# Shaping a nanobody interface against Gp37

The target was the Gp37 protein, in a sequence that may represent just one of its domains. The binder was a nanobody (VHH) of 122 residues.

Target sequence: MAYDVIDAVIDRVRTQCPIFATVDEAWFAAPIDDLGAETPAALIYLAEDGVAGEAETLRPVQAVTLTYGLWILCPHAQFRQARSEVRAALFGHAIDEIHNPLEYRGGQTTDIRGEFIWWREFWTTDTWLHDGPV

Starting nanobody: QVQLQESGGGLVQAGGSLRLSCAVSGSLSSISQVGWYRQAPGKQREFVASIRRSGSTKYRDSVKGRFTISRDNAKNTVYLQMNSLKPEDTAVYYCNADYVSGGPDFEYGIYWGQGTQVTVSS

This is the structural model for those sequences.
């Protein structure tokens, strides 16, 4: 069992957020001029996995925080709805029993080009890293 | 605050090679992704290559097999090795960093360098 649940987060947004024509893994580090995909788009990536606490001394078990970045690329007229659908899909949602409910960590507009907004926000979940099968 | 400085640009004949460097202030461990973008006069800035903290890479189709992105965490530097250069690769090349830190105050941002000129003559 991989502790990175990016595919599940993508699937959750794809199924729960009908506004998006495209929901996929992001391959870029910053706004690009030609996405090559239909908008509105939600593009998701694992931005960070970090230690949430020290490893247990008797067992190799360590709490980690997974941080997912989520790009919303959409016309301005659809931006509020796109954000609302993502929030409804993700806020407090637990991907599975070993991942804590997702928490919103903030976001910002990174670029505006005519009627289009490039928005990037972050969601976190805590889980456990350990030495065997999950 | 993350600062990026590109270097290694210059004039080169077609078929030649250049290696661009992007020096990053602070630690690359807080940088989720580093990317290279380029912009020719009168054209839109376009994606060239990216590398994630994990080492996973992505490339624009027109540069696959010719360009290689890599990172050296000890030197806080990301490189773009450009081989078999063509006149259409002429542009100002920019590096970019996607910063995410899960410290006590959650911090994030996207930072750009100043750019370095690459000119490929026929």
């Amino acid at each position: 069992m991989a502790y990175d649940v990016i595919d599940a987060v993508i699937d959750r947004v794809r199924t729960q957020c009908p506004i998006f024509a495209t929901v996929d893994e992001a391959w870029f580090a910053a706004p690009i001029d030609d996405l090559g995909a239909e908008t509105p788009a939600a593009l998701i990536y694992l931005a960070e996995d970090g230690v949430a606490g020290e490893a247990e001394t008797l067992r190799p078990v360590q709490a980690v925080t997974l941080t997912y970045g989520l790009w919303i690329l959409c016309p301005h007229a659809q931006f509020r709805q796109a954000r609302s659908e993502v929030r409804a899909a993700l806020f407090g949602h637990a991907i599975d029993e070993i991942h804590n409910p997702l928490e919103y960590r903030g976001g910002q507009t990174t670029d505006i080009r005519g009627e289009f907004i490039w928005w990037r926000e972050f969601w976190t979940t805590d889980t456990w890293l350990h030495d065997g099968p999950v | 605050q993350v600062q990026l400085q590109e270097s290694g640009g210059g004039l080169v004949q077609a078929g030649g090679s250049l290696r661009l460097s992007c020096a990053v202030s602070g630690s690359l461990s807080s940088i989720s992704q580093v990317g290279w973008y380029r912009q020719a006069p009168g054209k839109q800035r376009e994606f060239v290559a990216s590398i994630r903290r994990s080492g996973s890479t992505k490339y624009r189709d027109s540069v696959k097999g010719r360009f290689t992105i890599s990172r050296d965490n000890a030197k806080n530097t990301v490189y773009l090795q450009m081989n078999s250069l063509k006149p259409e690769d002429t542009a100002v090349y920019y590096c970019n960093a996607d910063y995410v830190s899960g410290g006590p105050d959650f911090e994030y941002g996207i930072y750009w360098g100043q750019g370095t000129q690459v000119t490929v003559s026929s």

The site combined a target loop, running from Ala26 to Asp33, with a stretch of strands that included Tyr45, Ala47, Arg120 and Phe122. The nanobody met it with CDR1, CDR2, CDR3 and part of its framework. Residues were numbered sequentially along each chain, without an antibody numbering scheme.

All structures and binding effects here were computed, not measured. Each step made one replacement in the current lead, meaning the best design up to that point, and was compared with it.

## CDR2 and the CDR3 contact with Gly107

The first step was R52Q. In CDR2, Arg52 formed a salt bridge with the target's Glu25, hydrogen-bonded to the Ala26 backbone and rested against Tyr45. The replacement was predicted to render the binder about as sticky as before, and the starting design remained the current lead.

Gln52 only grazed Ala26. The binder's Gln33 picked up the contact with the target's Tyr45, while the binder's Arg53 let go of Glu48. The salt bridge seemed dispensable, perhaps because water competes well for such charged pairs.

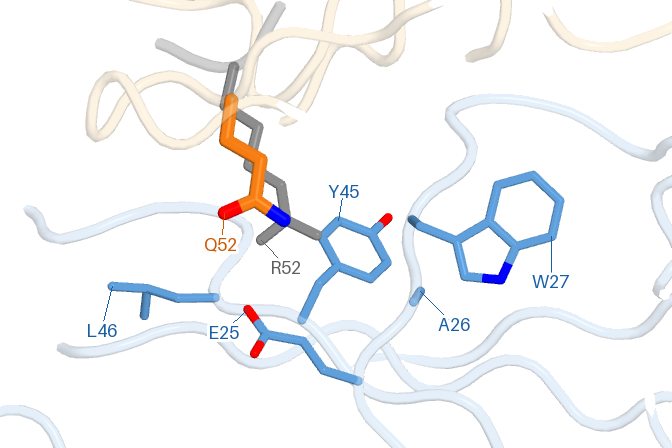
R52Q beside the target's Glu25, Ala26, Trp27 and Tyr45, with the old side chain in gray, the new one in orange and target residues in blue. Dashes in these pictures mark polar contacts in a single prediction; the description keeps to bonds found in a majority of the models.

Next came Y108F in CDR3. Tyr108 hydrogen-bonded to the backbone of the target's Gly107 and lay against that residue, Gln108 and Phe122. With Y108F, affinity was expected to stay put, so the replacement was not kept.

Phe108 lost the hydrogen bond but retained the packing and added the target's Gly106. Elsewhere, the binder's Tyr37 lost its bond to the Ala29 backbone. The ring probably mattered more than its hydroxyl.

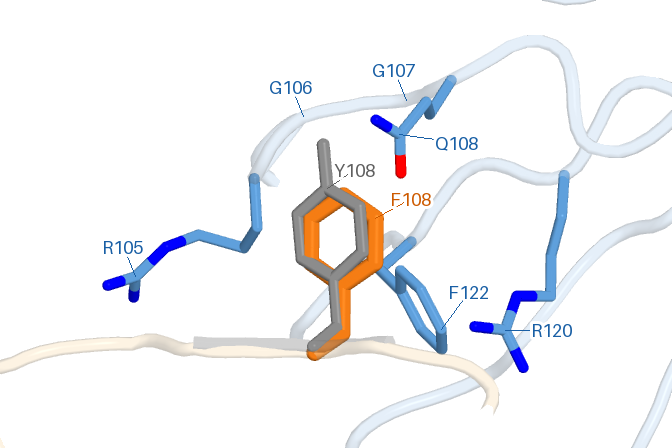
Y108F with the target's Gly106, Gly107, Gln108 and Phe122.

R53N changed a CDR2 arginine that leaned on the target's Glu48. Under R53N, the modelled interface became neither stronger nor weaker, and the current lead stood. Asn53 had no lasting contact with the target, which suggested that the arginine had contributed little.

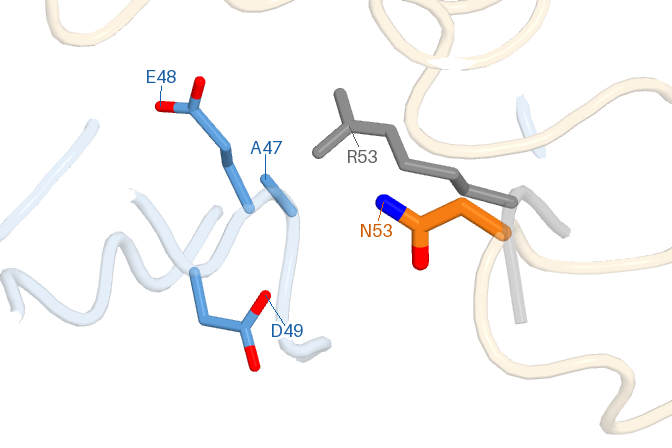
R53N near the target's Ala47, Glu48 and Asp49.

## CDR3 around Phe122

V100A shortened the binder's Val100, which sat against the target's Ala47 and Phe122. The replacement was predicted to render the binder stickier, and this design became the current lead.

Ala100 touched only Phe122, but the framework contacts shifted around the target's Asp33. The binder's Arg60 formed a salt bridge with it, the Phe47 backbone hydrogen-bonded to it, and Glu46 came against it as Gln44 withdrew. The binder also lost the bond from Tyr37 to the target's Ala29 and the contact from Arg53 to Glu48. A smaller side chain may have let the whole nanobody settle differently, since the local contacts alone did not explain the gain.

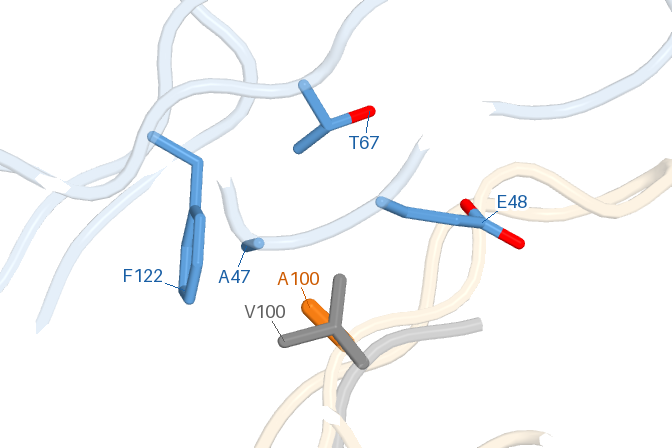
V100A among the target's Ala47, Glu48, Thr67 and Phe122.

F106W enlarged the binder's Phe106, which nestled against the target's Thr67, Arg105 and Phe122. In this case, predicted affinity decreased sharply, and Phe106 stayed.

The variant could not be placed on the target with confidence, so no new contacts could be assigned. Tryptophan may have been too bulky for a space that suited phenylalanine, although no reliable structure backed that explanation.

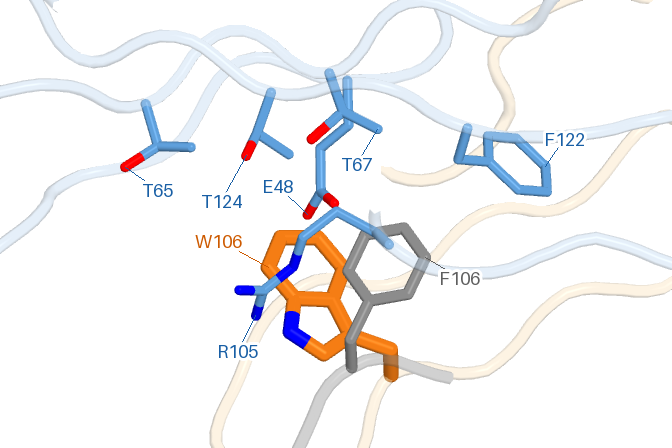
F106W with the target's Thr67, Arg105, Phe122 and Thr124.

## CDR1 and the CDR3 contact with Trp71

Q33I replaced the binder's Gln33, which hydrogen-bonded to the backbone of the target's Phe28 and touched Ala29. Under Q33I, the computed interface became stronger, and the replacement joined V100A in the current lead.

Ile33 gave up the hydrogen bond and made contact with Trp27, Phe28, Ala29 and Tyr45. This largely aromatic patch probably rewarded a well-fitting nonpolar side chain more than a polar link to the backbone.

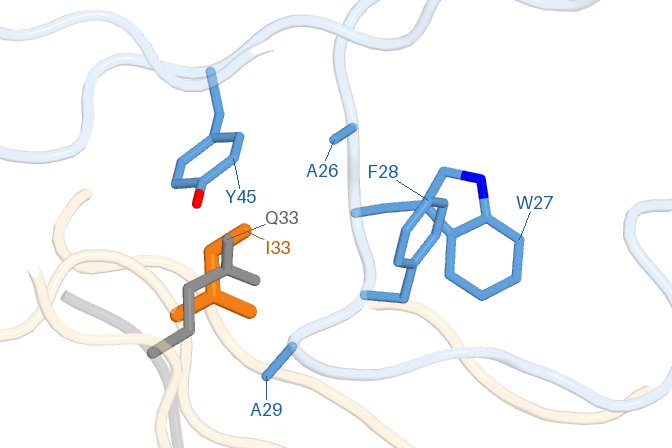
Q33I against the target's Trp27, Phe28, Ala29 and Tyr45.

S32N altered the neighboring position. In the current lead, Ser32 simply rested on the target's Ala47. The replacement was predicted to render the binder stickier and was carried forward.

Asn32 hydrogen-bonded to the backbone of the target's Leu46. In CDR3, Asp98 gained packing against the target's Arg120, and Tyr108 against Gly106. The longer amide side chain likely reached a backbone partner that serine had missed, and may have steadied the rest of the interface.

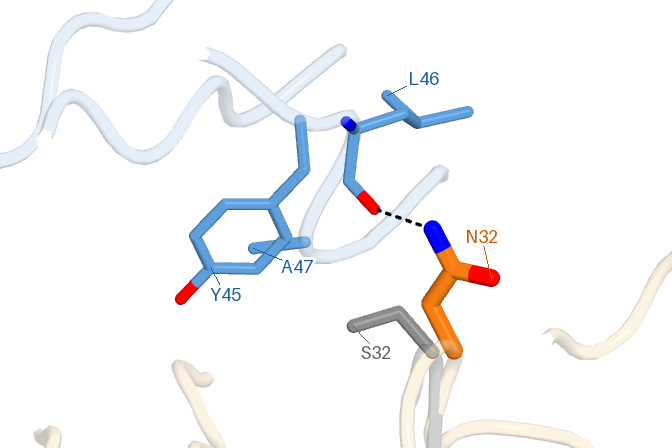
S32N alongside the target's Tyr45, Leu46 and Ala47.

I110M turned to the CDR3 residue Ile110, which lay against the target's Ala30, Trp71 and Thr110. With I110M, affinity was expected to remain about level, and the current lead kept isoleucine.

Met110 preserved those contacts and also reached Pro31. The patch appeared to accept a flexible hydrophobic chain without rewarding its extra reach.

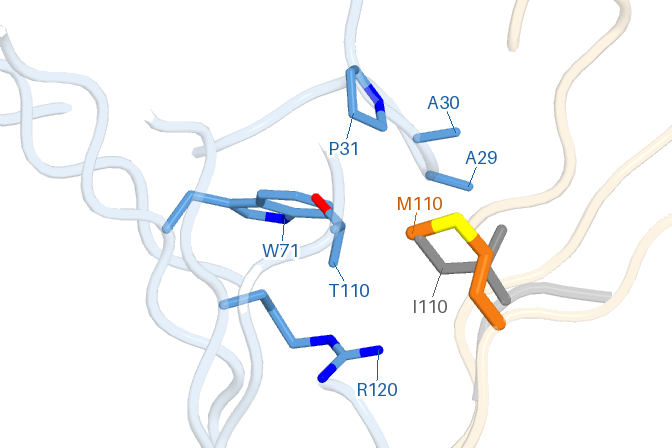
I110M with the target's Ala30, Pro31, Trp71 and Thr110.

I33V trimmed a methyl group from the binder's Ile33, then in contact with the target's Trp27, Phe28, Ala29 and Tyr45. Under I33V, the modelled interface became much weaker, and the replacement was dropped.

Val33 still met Phe28 and Ala29 but fell short of Trp27 and Tyr45. The binder's Asp98 also lost its packing against Arg120. Being nonpolar was apparently not enough: both glutamine and valine lacked the contacts with Trp27 and Tyr45, and both fared worse than isoleucine.

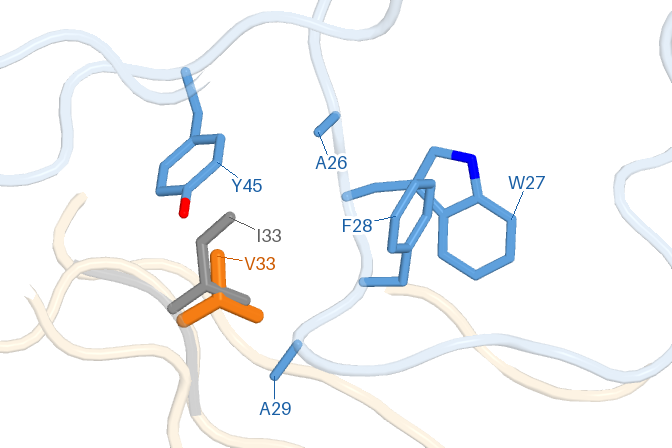
I33V facing the target's Trp27, Phe28, Ala29 and Tyr45.

S30A removed the hydroxyl from Ser30 in CDR1, which only skimmed the target's Ala47 and Glu48. The replacement was predicted to leave the binder no more or less sticky, and it was not adopted. Ala30 just brushed Ala47, so the position probably lay too far toward the rim for this change to matter.

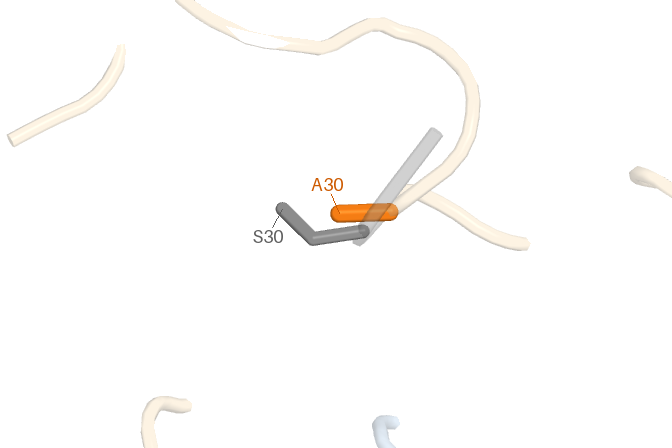
S30A, with no target residue close enough to be drawn.

I110D put a negative charge where the binder's Ile110 covered the target's Ala30, Trp71 and Thr110. With this replacement, computed affinity decreased, and Ile110 was retained.

Asp110 left that patch and made only glancing contact with Ala29 and Arg120, forming no salt bridge. The binder's Asn96 lost both its hydrogen bond and its packing with Ala29, and Asp98 no longer packed against Arg120. A new hydrogen bond from the binder's Tyr108 to the target's Gln108 did not make up the difference. A short, charged side chain was probably a poor match for this mostly nonpolar surface.

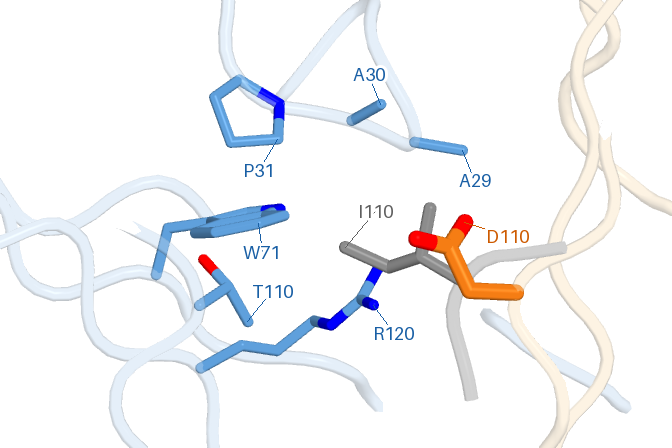
I110D near the target's Ala29, Ala30, Trp71, Thr110 and Arg120.

N32V exchanged the binder's Asn32, hydrogen-bonded to the backbone of the target's Leu46, for a nonpolar residue. Under N32V, the predicted interface became weaker, so asparagine stayed.

Val32 lay against Leu46 and Ala47, but its side chain could not hydrogen-bond. The packing of the binder's Asp98 against Arg120 also disappeared. Together with the serine result, this suggested that reaching the Leu46 backbone was worth more than nonpolar contact here.

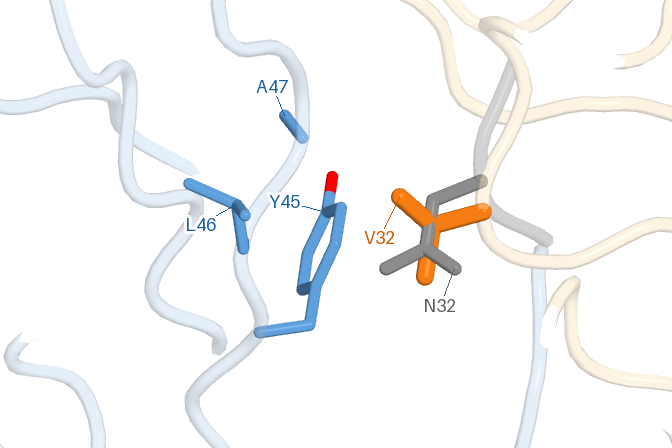
N32V beside the target's Tyr45, Leu46 and Ala47.

## CDR3 near Arg120 and CDR2 near Glu25

D98E lengthened the binder's Asp98 while keeping its charge. That residue formed a salt bridge with the target's Arg120 and a hydrogen bond with Tyr45, and it sat against both of them and Ala29. The replacement was predicted to render the binder less sticky and was set aside.

Glu98 kept all these interactions and added Phe122. The binder's Ile110 gained contact with Arg120, while Asn96 lost its packing against Ala29. The contacts did not clearly explain the decline, though the longer side chain may have been harder to accommodate.

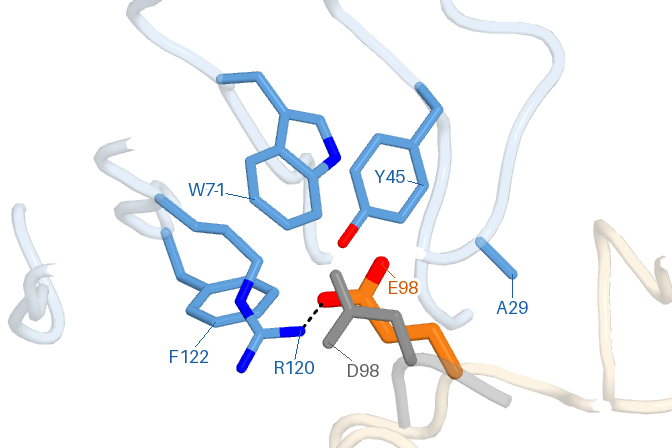
D98E among the target's Ala29, Tyr45, Arg120 and Phe122.

I110L swapped the binder's Ile110, resting on the target's Ala30, Trp71 and Thr110, for its isomer. With I110L, affinity was expected to stay about the same, and the current lead was unchanged.

Leu110 held on to Ala30 and Thr110 but lost Trp71, while the binder's Gln44 met the target's Arg113. Taken with methionine and aspartate, this implied that hydrophobic character mattered more than exact shape at this position.

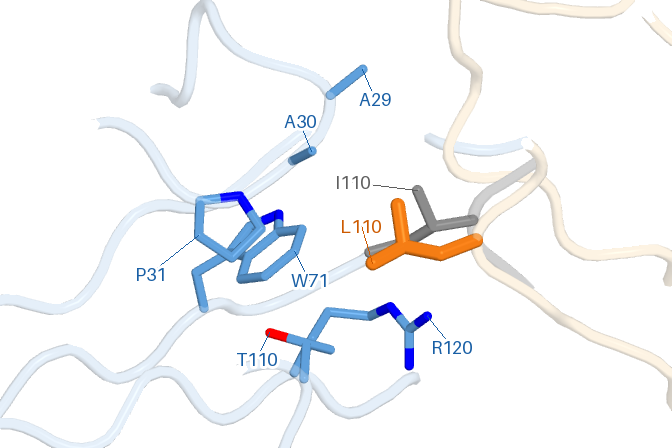
I110L with the target's Ala30, Trp71 and Thr110.

R52Q was then tried in the current lead, which by now carried V100A, Q33I and S32N. Arg52 lay against the target's Glu25, formed a salt bridge with it and hydrogen-bonded to the Ala26 backbone. Under R52Q, the computed interface became neither stronger nor weaker, and arginine was kept.

Gln52 made only light contact with Glu25, Ala26 and Trp27. The same result in both backgrounds suggested that the arginine's polar bonds added little overall.

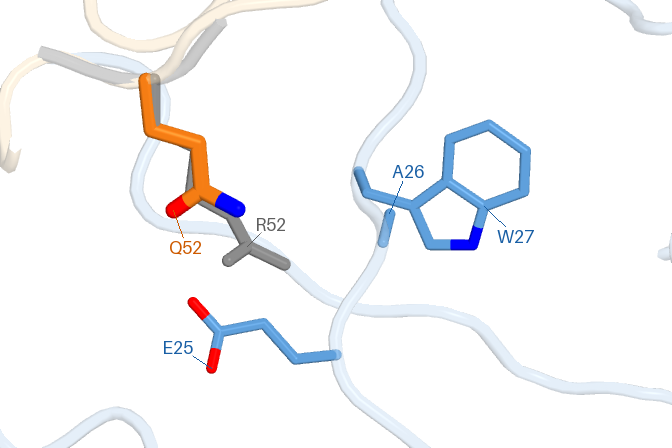
R52Q next to the target's Glu25, Ala26 and Trp27.

## The whole interface

The best design carried S32N, Q33I and V100A. It was predicted to bind far better than the starting nanobody, and its interface was modelled with confidence.

Final nanobody: QVQLQESGGGLVQAGGSLRLSCAVSGSLSSINIVGWYRQAPGKQREFVASIRRSGSTKYRDSVKGRFTISRDNAKNTVYLQMNSLKPEDTAVYYCNADYASGGPDFEYGIYWGQGTQVTVSS

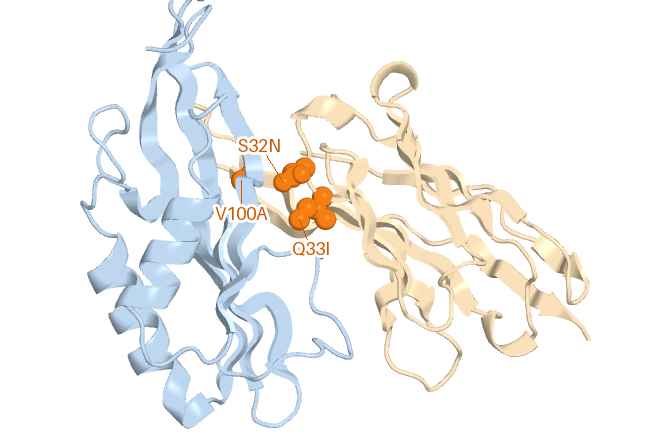
The whole final complex, with the target in pale blue, the binder in pale orange and the side chains that differ from the start as orange spheres.

The predictions favored a binder that paired close nonpolar packing with well-placed polar groups. In CDR1, they favored isoleucine at position 33, long enough to span the target's Trp27 and Tyr45, and asparagine at 32 to bond with the Leu46 backbone. In CDR3, they favored aspartate at 98 against Tyr45 and Arg120, a small alanine at 100 and phenylalanine at 106 beside Phe122. Position 110 accepted isoleucine, leucine or methionine, and either tyrosine or phenylalanine served at 108.

The replacements tried at binder positions 30, 52 and 53 made little predicted difference. The framework's Tyr37, Phe47, Arg60 and Trp112 also met the target loop in the final model, but their importance went untested. The predictions argued most strongly against shortening position 33 to valine or enlarging 106 to tryptophan. They also disfavored valine at 32, glutamate at 98 and a negatively charged aspartate at 110.